Antibody Fv designs against a Pezizomycotina acylphosphatase

Target sequence: MSNLKRIAFTVHGTVQGVGFRAFVQRKASHYGITGYVKNTSDGKVAGEAQGDPDSLKKLTADLNSGPRSAHVVKVETKELQPKEGERSFEA

Starting Fv: VH: EVKLVESGGGLVAPGGSLKLSCAASGFTFSDSEMSWVRQTPEKRLEWVAYISSDGDNTYYPDTVKGRFTISRDNAKNTLYLQMSSLKSEDTAIYYCIREEDDSAYWGQGTTLTVSS VL: DVLMTQTPLSLPVSLGDQASISCRSSQTFLNANGKNWVEWYLQKPGQSPKLLIYRTSNRVSGVPDRFSGSGSGTDFTLKISRVEAEDLGVYYCFQIYEMRYTFGGGTKLEIK

Predicted structure:
């Protein structure tokens, strides 16, 4: 029985143009998490992540840290309904 | 196994131009953000440029903005620094830097001397 | 502008001594973890700088445990519990804030 959880996330701070999306994609792929990440027009990084709860906890910790050049001020998350058939994490 | 080899340094008169190259190997170059950092004769370290992995975002300190241009050719695994309007204060060893998640990998450097 | 002030500029020691190097940031800014992070580099003669400590207190893999980093707010410290000959060189602290890369002025660790 799969125990998949899905979250929406929004990362605030100096987070665009600093390799954040590639960082998230590498971490998510490593943890077996599916979803996507994008830059928003208001200067944030946002997306959705789906996987087992322990993997999402690890990804959330990584979102709060960010890559070396980033400065993360806040991460907001919201639980969503899981999707079927999602097989990759897109950046 | 990561290798960063800078080249193109030399002696240039004030007001002159020079282009540095950094050949990269041992990692997926197109996935990495890259930087240039220089070390002055007084041993101070100064950041001079940053470029995103796809080349779309660049950043410079005010000291070089408008005079230096960082660029990359992902097909050739090569990072560049085009320098113009050179001043004596630009004399330094220039290091190519691979940005990593928690760290940075530094090349061995190439020396620019700006002197009459 | 953010300034990183390192003291001392020169630190003469005997092998086996404890050494302590201070770095002060002119500004405090906090990340989502409530921390202000600093890196420490060592440049040995004839070499490029090598990262020793990231995020204030984490040793890079392969760095001996005699190196420790600490600090908070604007004040950060690198300690070497027992100096060995391979530890000699110039130490730099470092911080990134809003794409501003700022290095300390350096501390030369040398034999007295």
């Amino acid at each position: 029985m799969s125990n998949l959880k899905r979250i929406a996330f929004t990362v605030h701070g100096t987070v665009q143009g600093v390799g954040f999306r590639a960082f998230v994609q590498r971490k998510a792929s490593h943890y077996g998490i599916t979803g996507y990440v994008k830059n928003t027009s208001d200067g944030k990084v946002a997306g959705e992540a789906q996987g087992d709860p322990d993997s999402l906890k690890k990804l959330t910790a990584d979102l709060n840290s960010g890559p070396r050049s980033a400065h993360v001020v806040k991460v907001e998350t919201k639980e969503l309904q899981p999707k079927e058939g999602e097989r990759s994490f897109e950046a | 196994e990561v290798k960063l080899v800078e080249s193109g340094g030399g002696l240039v008169a004030p007001g002159g131009s020079l282009k540095l190259s950094c050949a990269a190997s041992g990692f997926t170059f197109s996935d990495s953000e890259m930087s240039w950092v220089r070390q002055t004769p007084e041993k101070r370290l100064e950041w001079v440029a940053y470029i995103s992995s796809d080349g779309d975002n660049t950043y410079y300190p005010d000291t070089v903005k408008g005079r230096f241009t960082i660029s990359r050719d992902n097909a050739k695994n090569t990072l560049y620094l085009q320098m113009s309007s050179l001043k004596s204060e630009d004399t330094a060893i220039y290091y190519c830097i691979r940005e990593e998640d928690d760290s940075a990998y530094w090349g061995q450097g190439t020396t620019l001397t700006v002197s009459s | 502008d953010v300034l990183m002030t390192q003291t001392p500029l020169s630190l003469p020691v005997s092998l086996g001594d404890q050494a302590s190097i201070s770095c002060r940031s002119s500004q405090t800014f906090l990340n989502a973890n409530g921390k202000n992070w600093v890196e420490w580099y060592l440049q040995k003669p004839g070499q490029s700088p090598k990262l020793l400590i990231y995020r204030t207190s984490n040793r890079v893999s392969g760095v001996p445990d005699r190196f420790s980093g600490s600090g908070s707010g604007t004040d950060f410290t690198l300690k070497i519990s027992r100096v060995e000959a391979e530890d000699l060189g110039v130490y730099y602290c470092f911080q990134i804030y809003e794409m501003r890369y700022t290095f300390g002025g350096g501390t030369k660790l040398e034999i007295k």

The site on the acylphosphatase comprised two loop stretches, Q16 to G19 and G66 to S69, flanked by helix residues F23, R26, N64 and S65 and strand residues T14 and H71 to K74. Antibody residues are marked heavy or light and numbered sequentially along each chain; unmarked residues are the target's. All structures and effects described here were computed, with each modelled interface evaluated, and none was measured. Each candidate was built from, and compared with, the best design so far.

Heavy Y59M/D101E reduced predicted binding relative to the starting Fv. In CDR-H3, the longer glutamate kept the F23 contact and R26 salt bridge and reached K27 too, but lost the backbone hydrogen bond to R68. In CDR-H2, methionine gave up the tyrosine's faint contact with Q16 and G17.

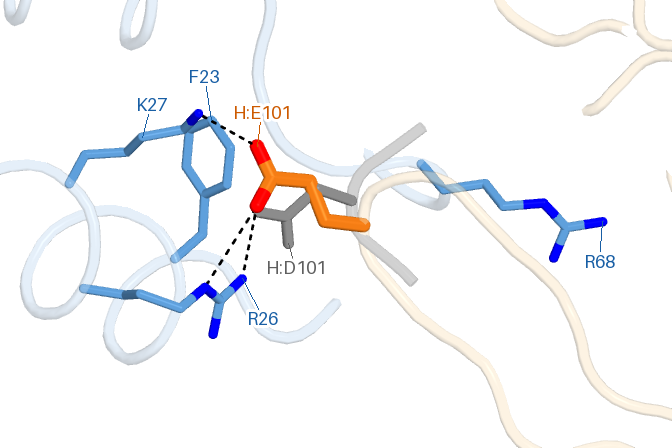
Heavy D101E beside F23, R26, K27 and R68, with the old side chain gray, the new one orange and the target blue. Here and below, any dashes link polar atoms that lie close in one sampled model; a bond that most other predictions lack is treated as absent in the text.

Heavy E99F with light A32S gave lower predicted affinity. Phenylalanine lay against R68 but could not replace the glutamate's salt bridge. In CDR-L1, serine lost the alanine's contacts with V72 and V73, including a backbone hydrogen bond to V72.

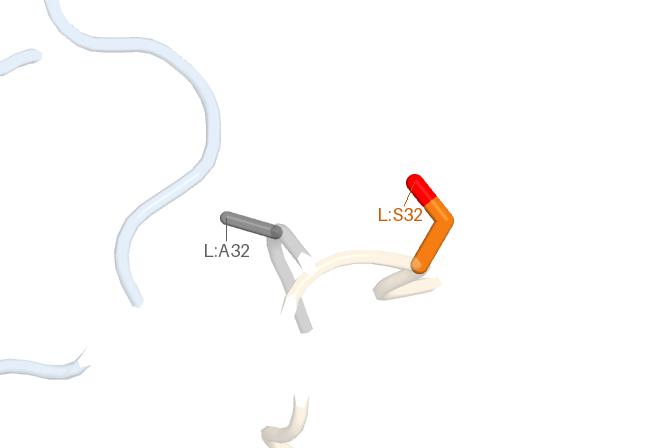
Light A32S, with the old binder laid onto the new pose and no target residue near enough to draw.

Predicted binding was reduced by light R55N/E98H/M99I. The short asparagine in CDR-L2 lost the arginine's hydrogen bond to S65. In CDR-L3, histidine found no stable partner, and the branched isoleucine only brushed S69 where methionine had rested against V18.

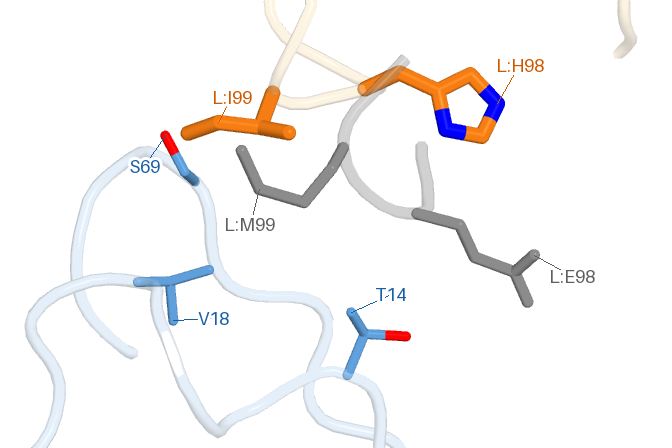
Light M99I and E98H near T14, V18 and S69.

With heavy E99Y and light Y101T, predicted affinity was much lower. The edits removed a salt bridge to R68 and a tyrosine hydrogen bond to S69, both anchors on the same loop. The complex could not be modelled reliably, so any new contacts are unknown.

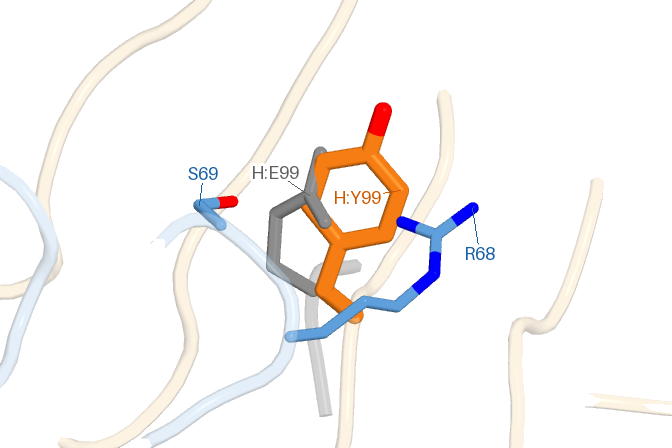
Heavy E99Y laid onto the earlier design's pose, near R68 and S69.

Heavy Y50S with light N33F sharply reduced predicted binding and left the pose uncertain. Serine removed the ring that had covered S69, while phenylalanine added bulk where asparagine had grazed N64 and S65. A cavity or crowding could have been responsible.

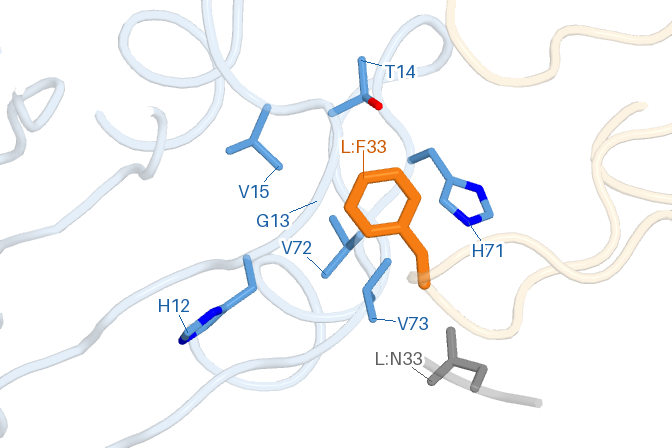
Light N33F laid onto the earlier design's pose, near H12 to V15 and H71 to V73.

For heavy Y50R with light A32G, predicted affinity was lower. Arginine hydrogen-bonded to S69 in place of the ring contact, and light Y101 lost its own bond to that serine. Glycine made backbone bonds to N64 and V72 but lacked alanine's methyl against the valines, so nonpolar contact may have been worth more than the added bonds.

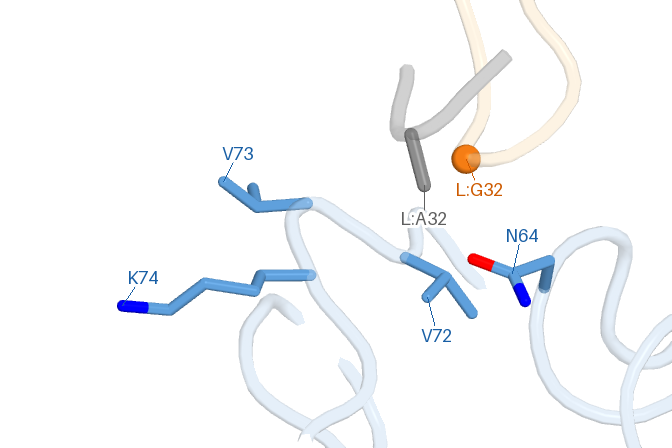
Light A32G beside N64, V72, V73 and K74.

Heavy N57Y with light E39N greatly reduced predicted binding, and no dependable pose emerged. The pair put a large ring where asparagine had met G17 and neutralized a salt-bridge partner of R68. Either change could have unsettled the complex.

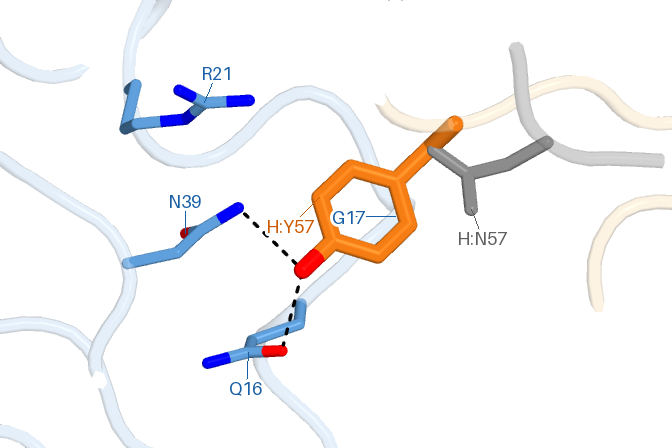
Heavy N57Y with Q16, G17, R21 and N39.

Predicted affinity was also far lower for heavy Y50N with light A32D, again without a trustworthy pose. Asparagine took away the ring over S69. Aspartate brought a charge to the spot facing V72 and V73, where burial would probably be costly.

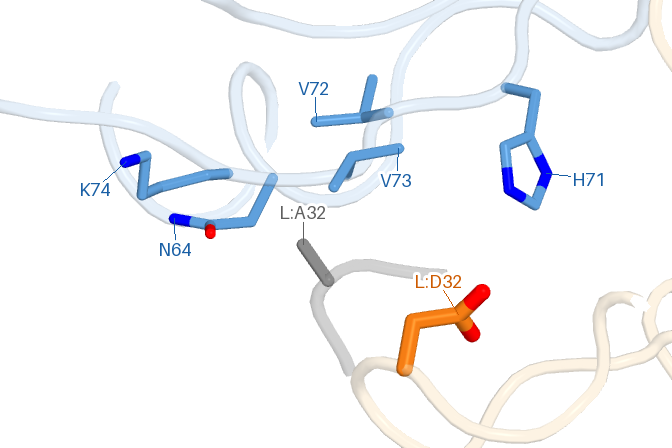
Light A32D laid onto the earlier design's pose, near N64 and H71 to K74.

Light I96N/M99N reduced predicted binding. In CDR-L3, light N96 traded isoleucine's packing against R68 for hydrogen bonds to the R68 and S69 backbone, and light N99 touched T14 instead of V18. The polar groups apparently did not repay the lost hydrophobic surface.

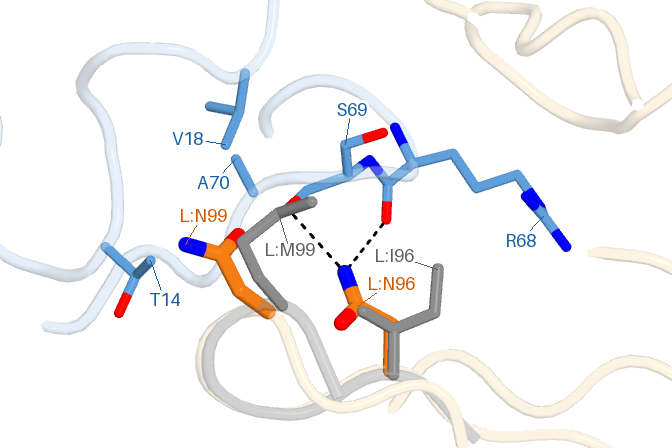
Light I96N and M99N among T14, V18, R68, S69 and A70.

Heavy A104G with light I96V lowered predicted affinity. Each edit removed one carbon: glycine lost a marginal contact with R68, and valine still met R68 but no longer S69. Heavy D101 also let go of F23 and R26, suggesting that small trims can shift CDR-H3.

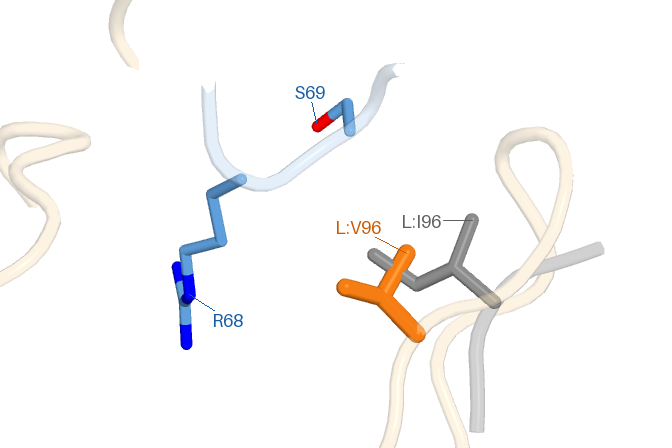
Light I96V beside R68 and S69.

Light N33H/W37H/F94Q left predicted binding reduced. Light H33 settled against N64, but light H37 lost the tryptophan's contact with S65, and glutamine scarcely reached R68, which phenylalanine had flanked. Smaller, more polar side chains seemed to enclose this region less well.

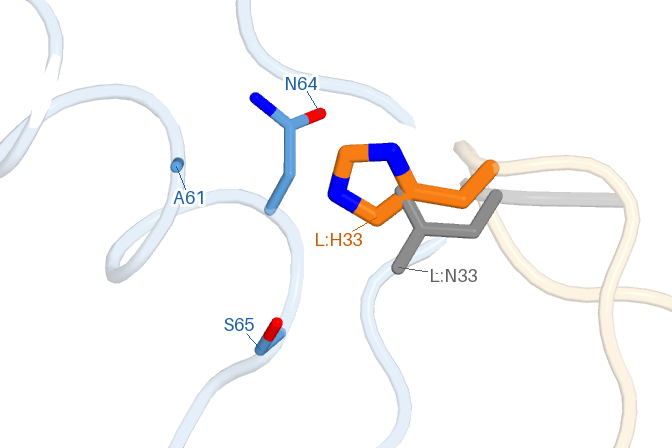
Light N33H near A61, N64 and S65.

Predicted affinity dropped with heavy D101Y and light W37Y/I96A. The heavy-chain tyrosine touched F23, K27 and R68 and hydrogen-bonded to K27, but forfeited the R26 salt bridge and the backbone bond to R68. The smaller light-chain residues largely withdrew from S65 and S69.

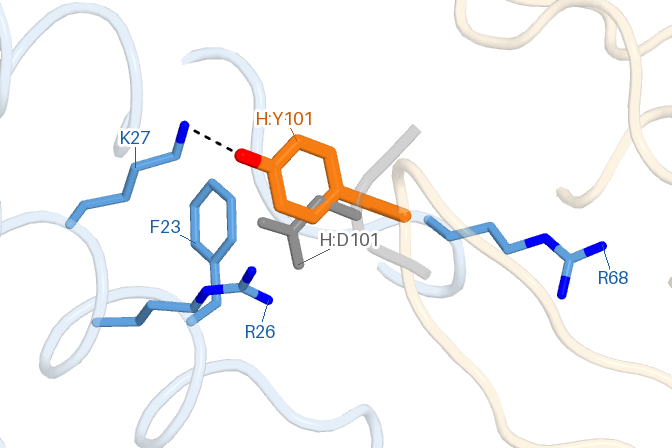
Heavy D101Y among F23, R26, K27 and R68.

Light F29T/R55Y reduced predicted binding. Threonine, like the phenylalanine before it, only skimmed H71, while tyrosine failed to keep the arginine's hydrogen bond to S65. Elsewhere, light W37 left S65 and heavy D101 lost its salt bridge to R26.

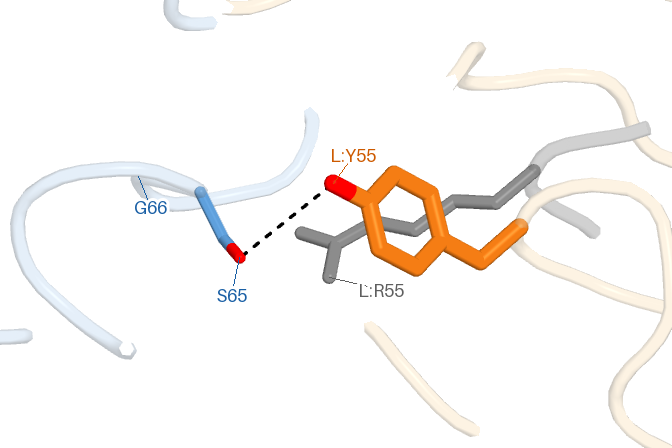
Light R55Y beside S65 and G66.

Heavy S52N with light N33G/E98H improved predicted binding. Asparagine reached G17, where serine had no stable contact, and glycine formed a backbone hydrogen bond with N64, perhaps through its greater flexibility. Histidine bonded to T14 and lay against H71, whereas glutamate had only grazed T14. Light W37 gained contact with R68, although light L30 lost its bond to H71 and light I96 left S69. Light E98H had earlier made no lasting contact, so its fit probably depended on the accompanying edits. All three were carried forward in the new best design so far.

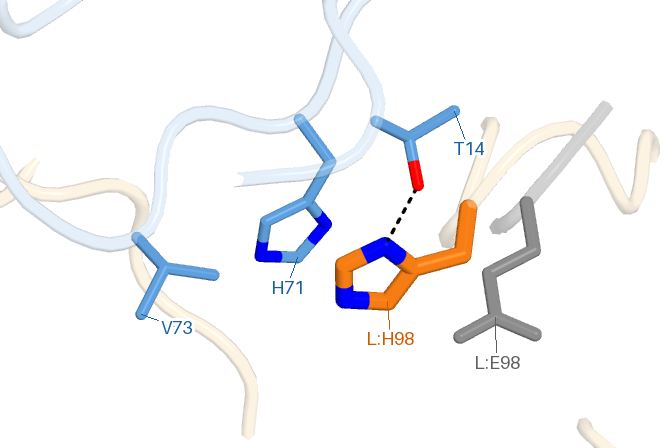
Light E98H beside T14, H71 and V73.

On that background, heavy Y50F with light F29T gave higher predicted affinity. Without the hydroxyl, the ring kept S69 and also met V18, plausibly a better match for that nonpolar side chain. Light T29 stayed marginal at H71. The contacts point toward the heavy edit, but neither was tested alone, and both were kept.

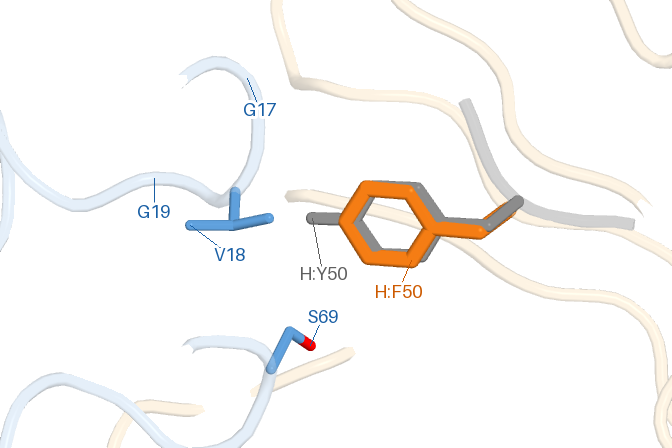
Heavy Y50F with G17, V18, G19 and S69.

Adding heavy E33F/S103T and light F94L reduced predicted binding greatly. In CDR-H1, phenylalanine touched V18 and G19 as glutamate had, and threonine, like serine, stayed at the fringe of R68. Leucine lost most of the ring's contact with R68, while heavy F50 left V18, light W37 left S65 and light M99 left T14. These changes only partly explain so large a drop.

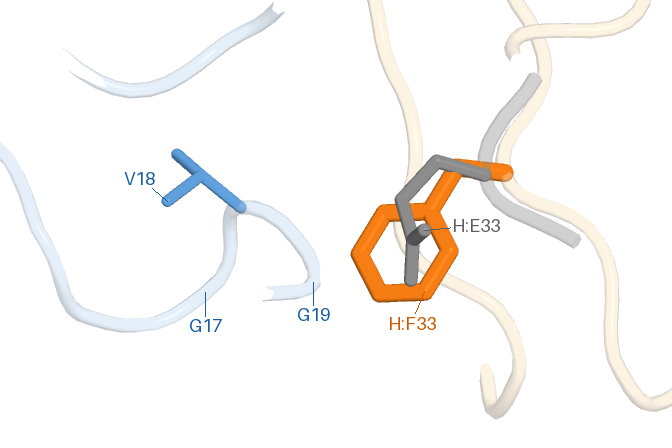
Heavy E33F beside G17, V18 and G19.

The best design overall carried heavy Y50F/S52N and light F29T/N33G/E98H. Its interface was modelled with confidence, and its predicted affinity was much higher than at the start.

Final Fv: VH: EVKLVESGGGLVAPGGSLKLSCAASGFTFSDSEMSWVRQTPEKRLEWVAFINSDGDNTYYPDTVKGRFTISRDNAKNTLYLQMSSLKSEDTAIYYCIREEDDSAYWGQGTTLTVSS VL: DVLMTQTPLSLPVSLGDQASISCRSSQTTLNAGGKNWVEWYLQKPGQSPKLLIYRTSNRVSGVPDRFSGSGSGTDFTLKISRVEAEDLGVYYCFQIYHMRYTFGGGTKLEIK

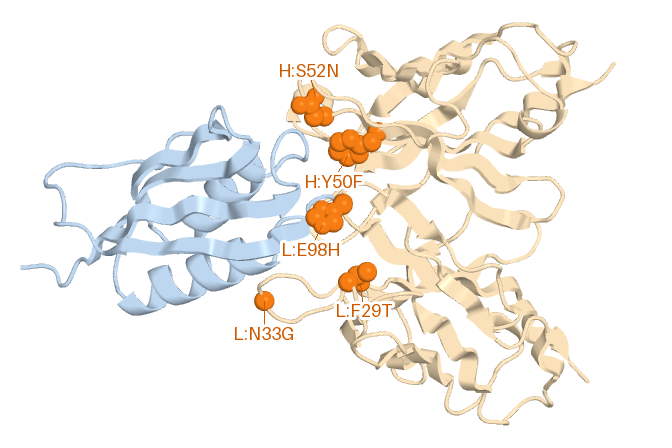
The final complex, with the target pale blue, the binder pale orange and the side chains changed from the start as orange spheres.

Because edits always came in groups, preferences at single positions remain inferences. The predictions favor enclosing R68 with acids at heavy 99 and light 39, a hydrogen bond from light Y41, and hydrophobic support from light W37, F94 and I96. Aspartate at heavy 101 links that loop to F23 and R26. Around this core, they favor phenylalanine at heavy 50 and methionine at light 99 against V18 and S69, asparagines at heavy 52 and 57 by G17, alanine and glycine at light 32 and 33 near V72 and N64, and, in that setting, histidine at light 98 by T14 and H71. They argue against neutralizing the acids, shrinking the hydrophobic side chains or making them polar, replacing light R55, and adding bulk or charge at the CDR-L1 tip, even when new hydrogen bonds appear.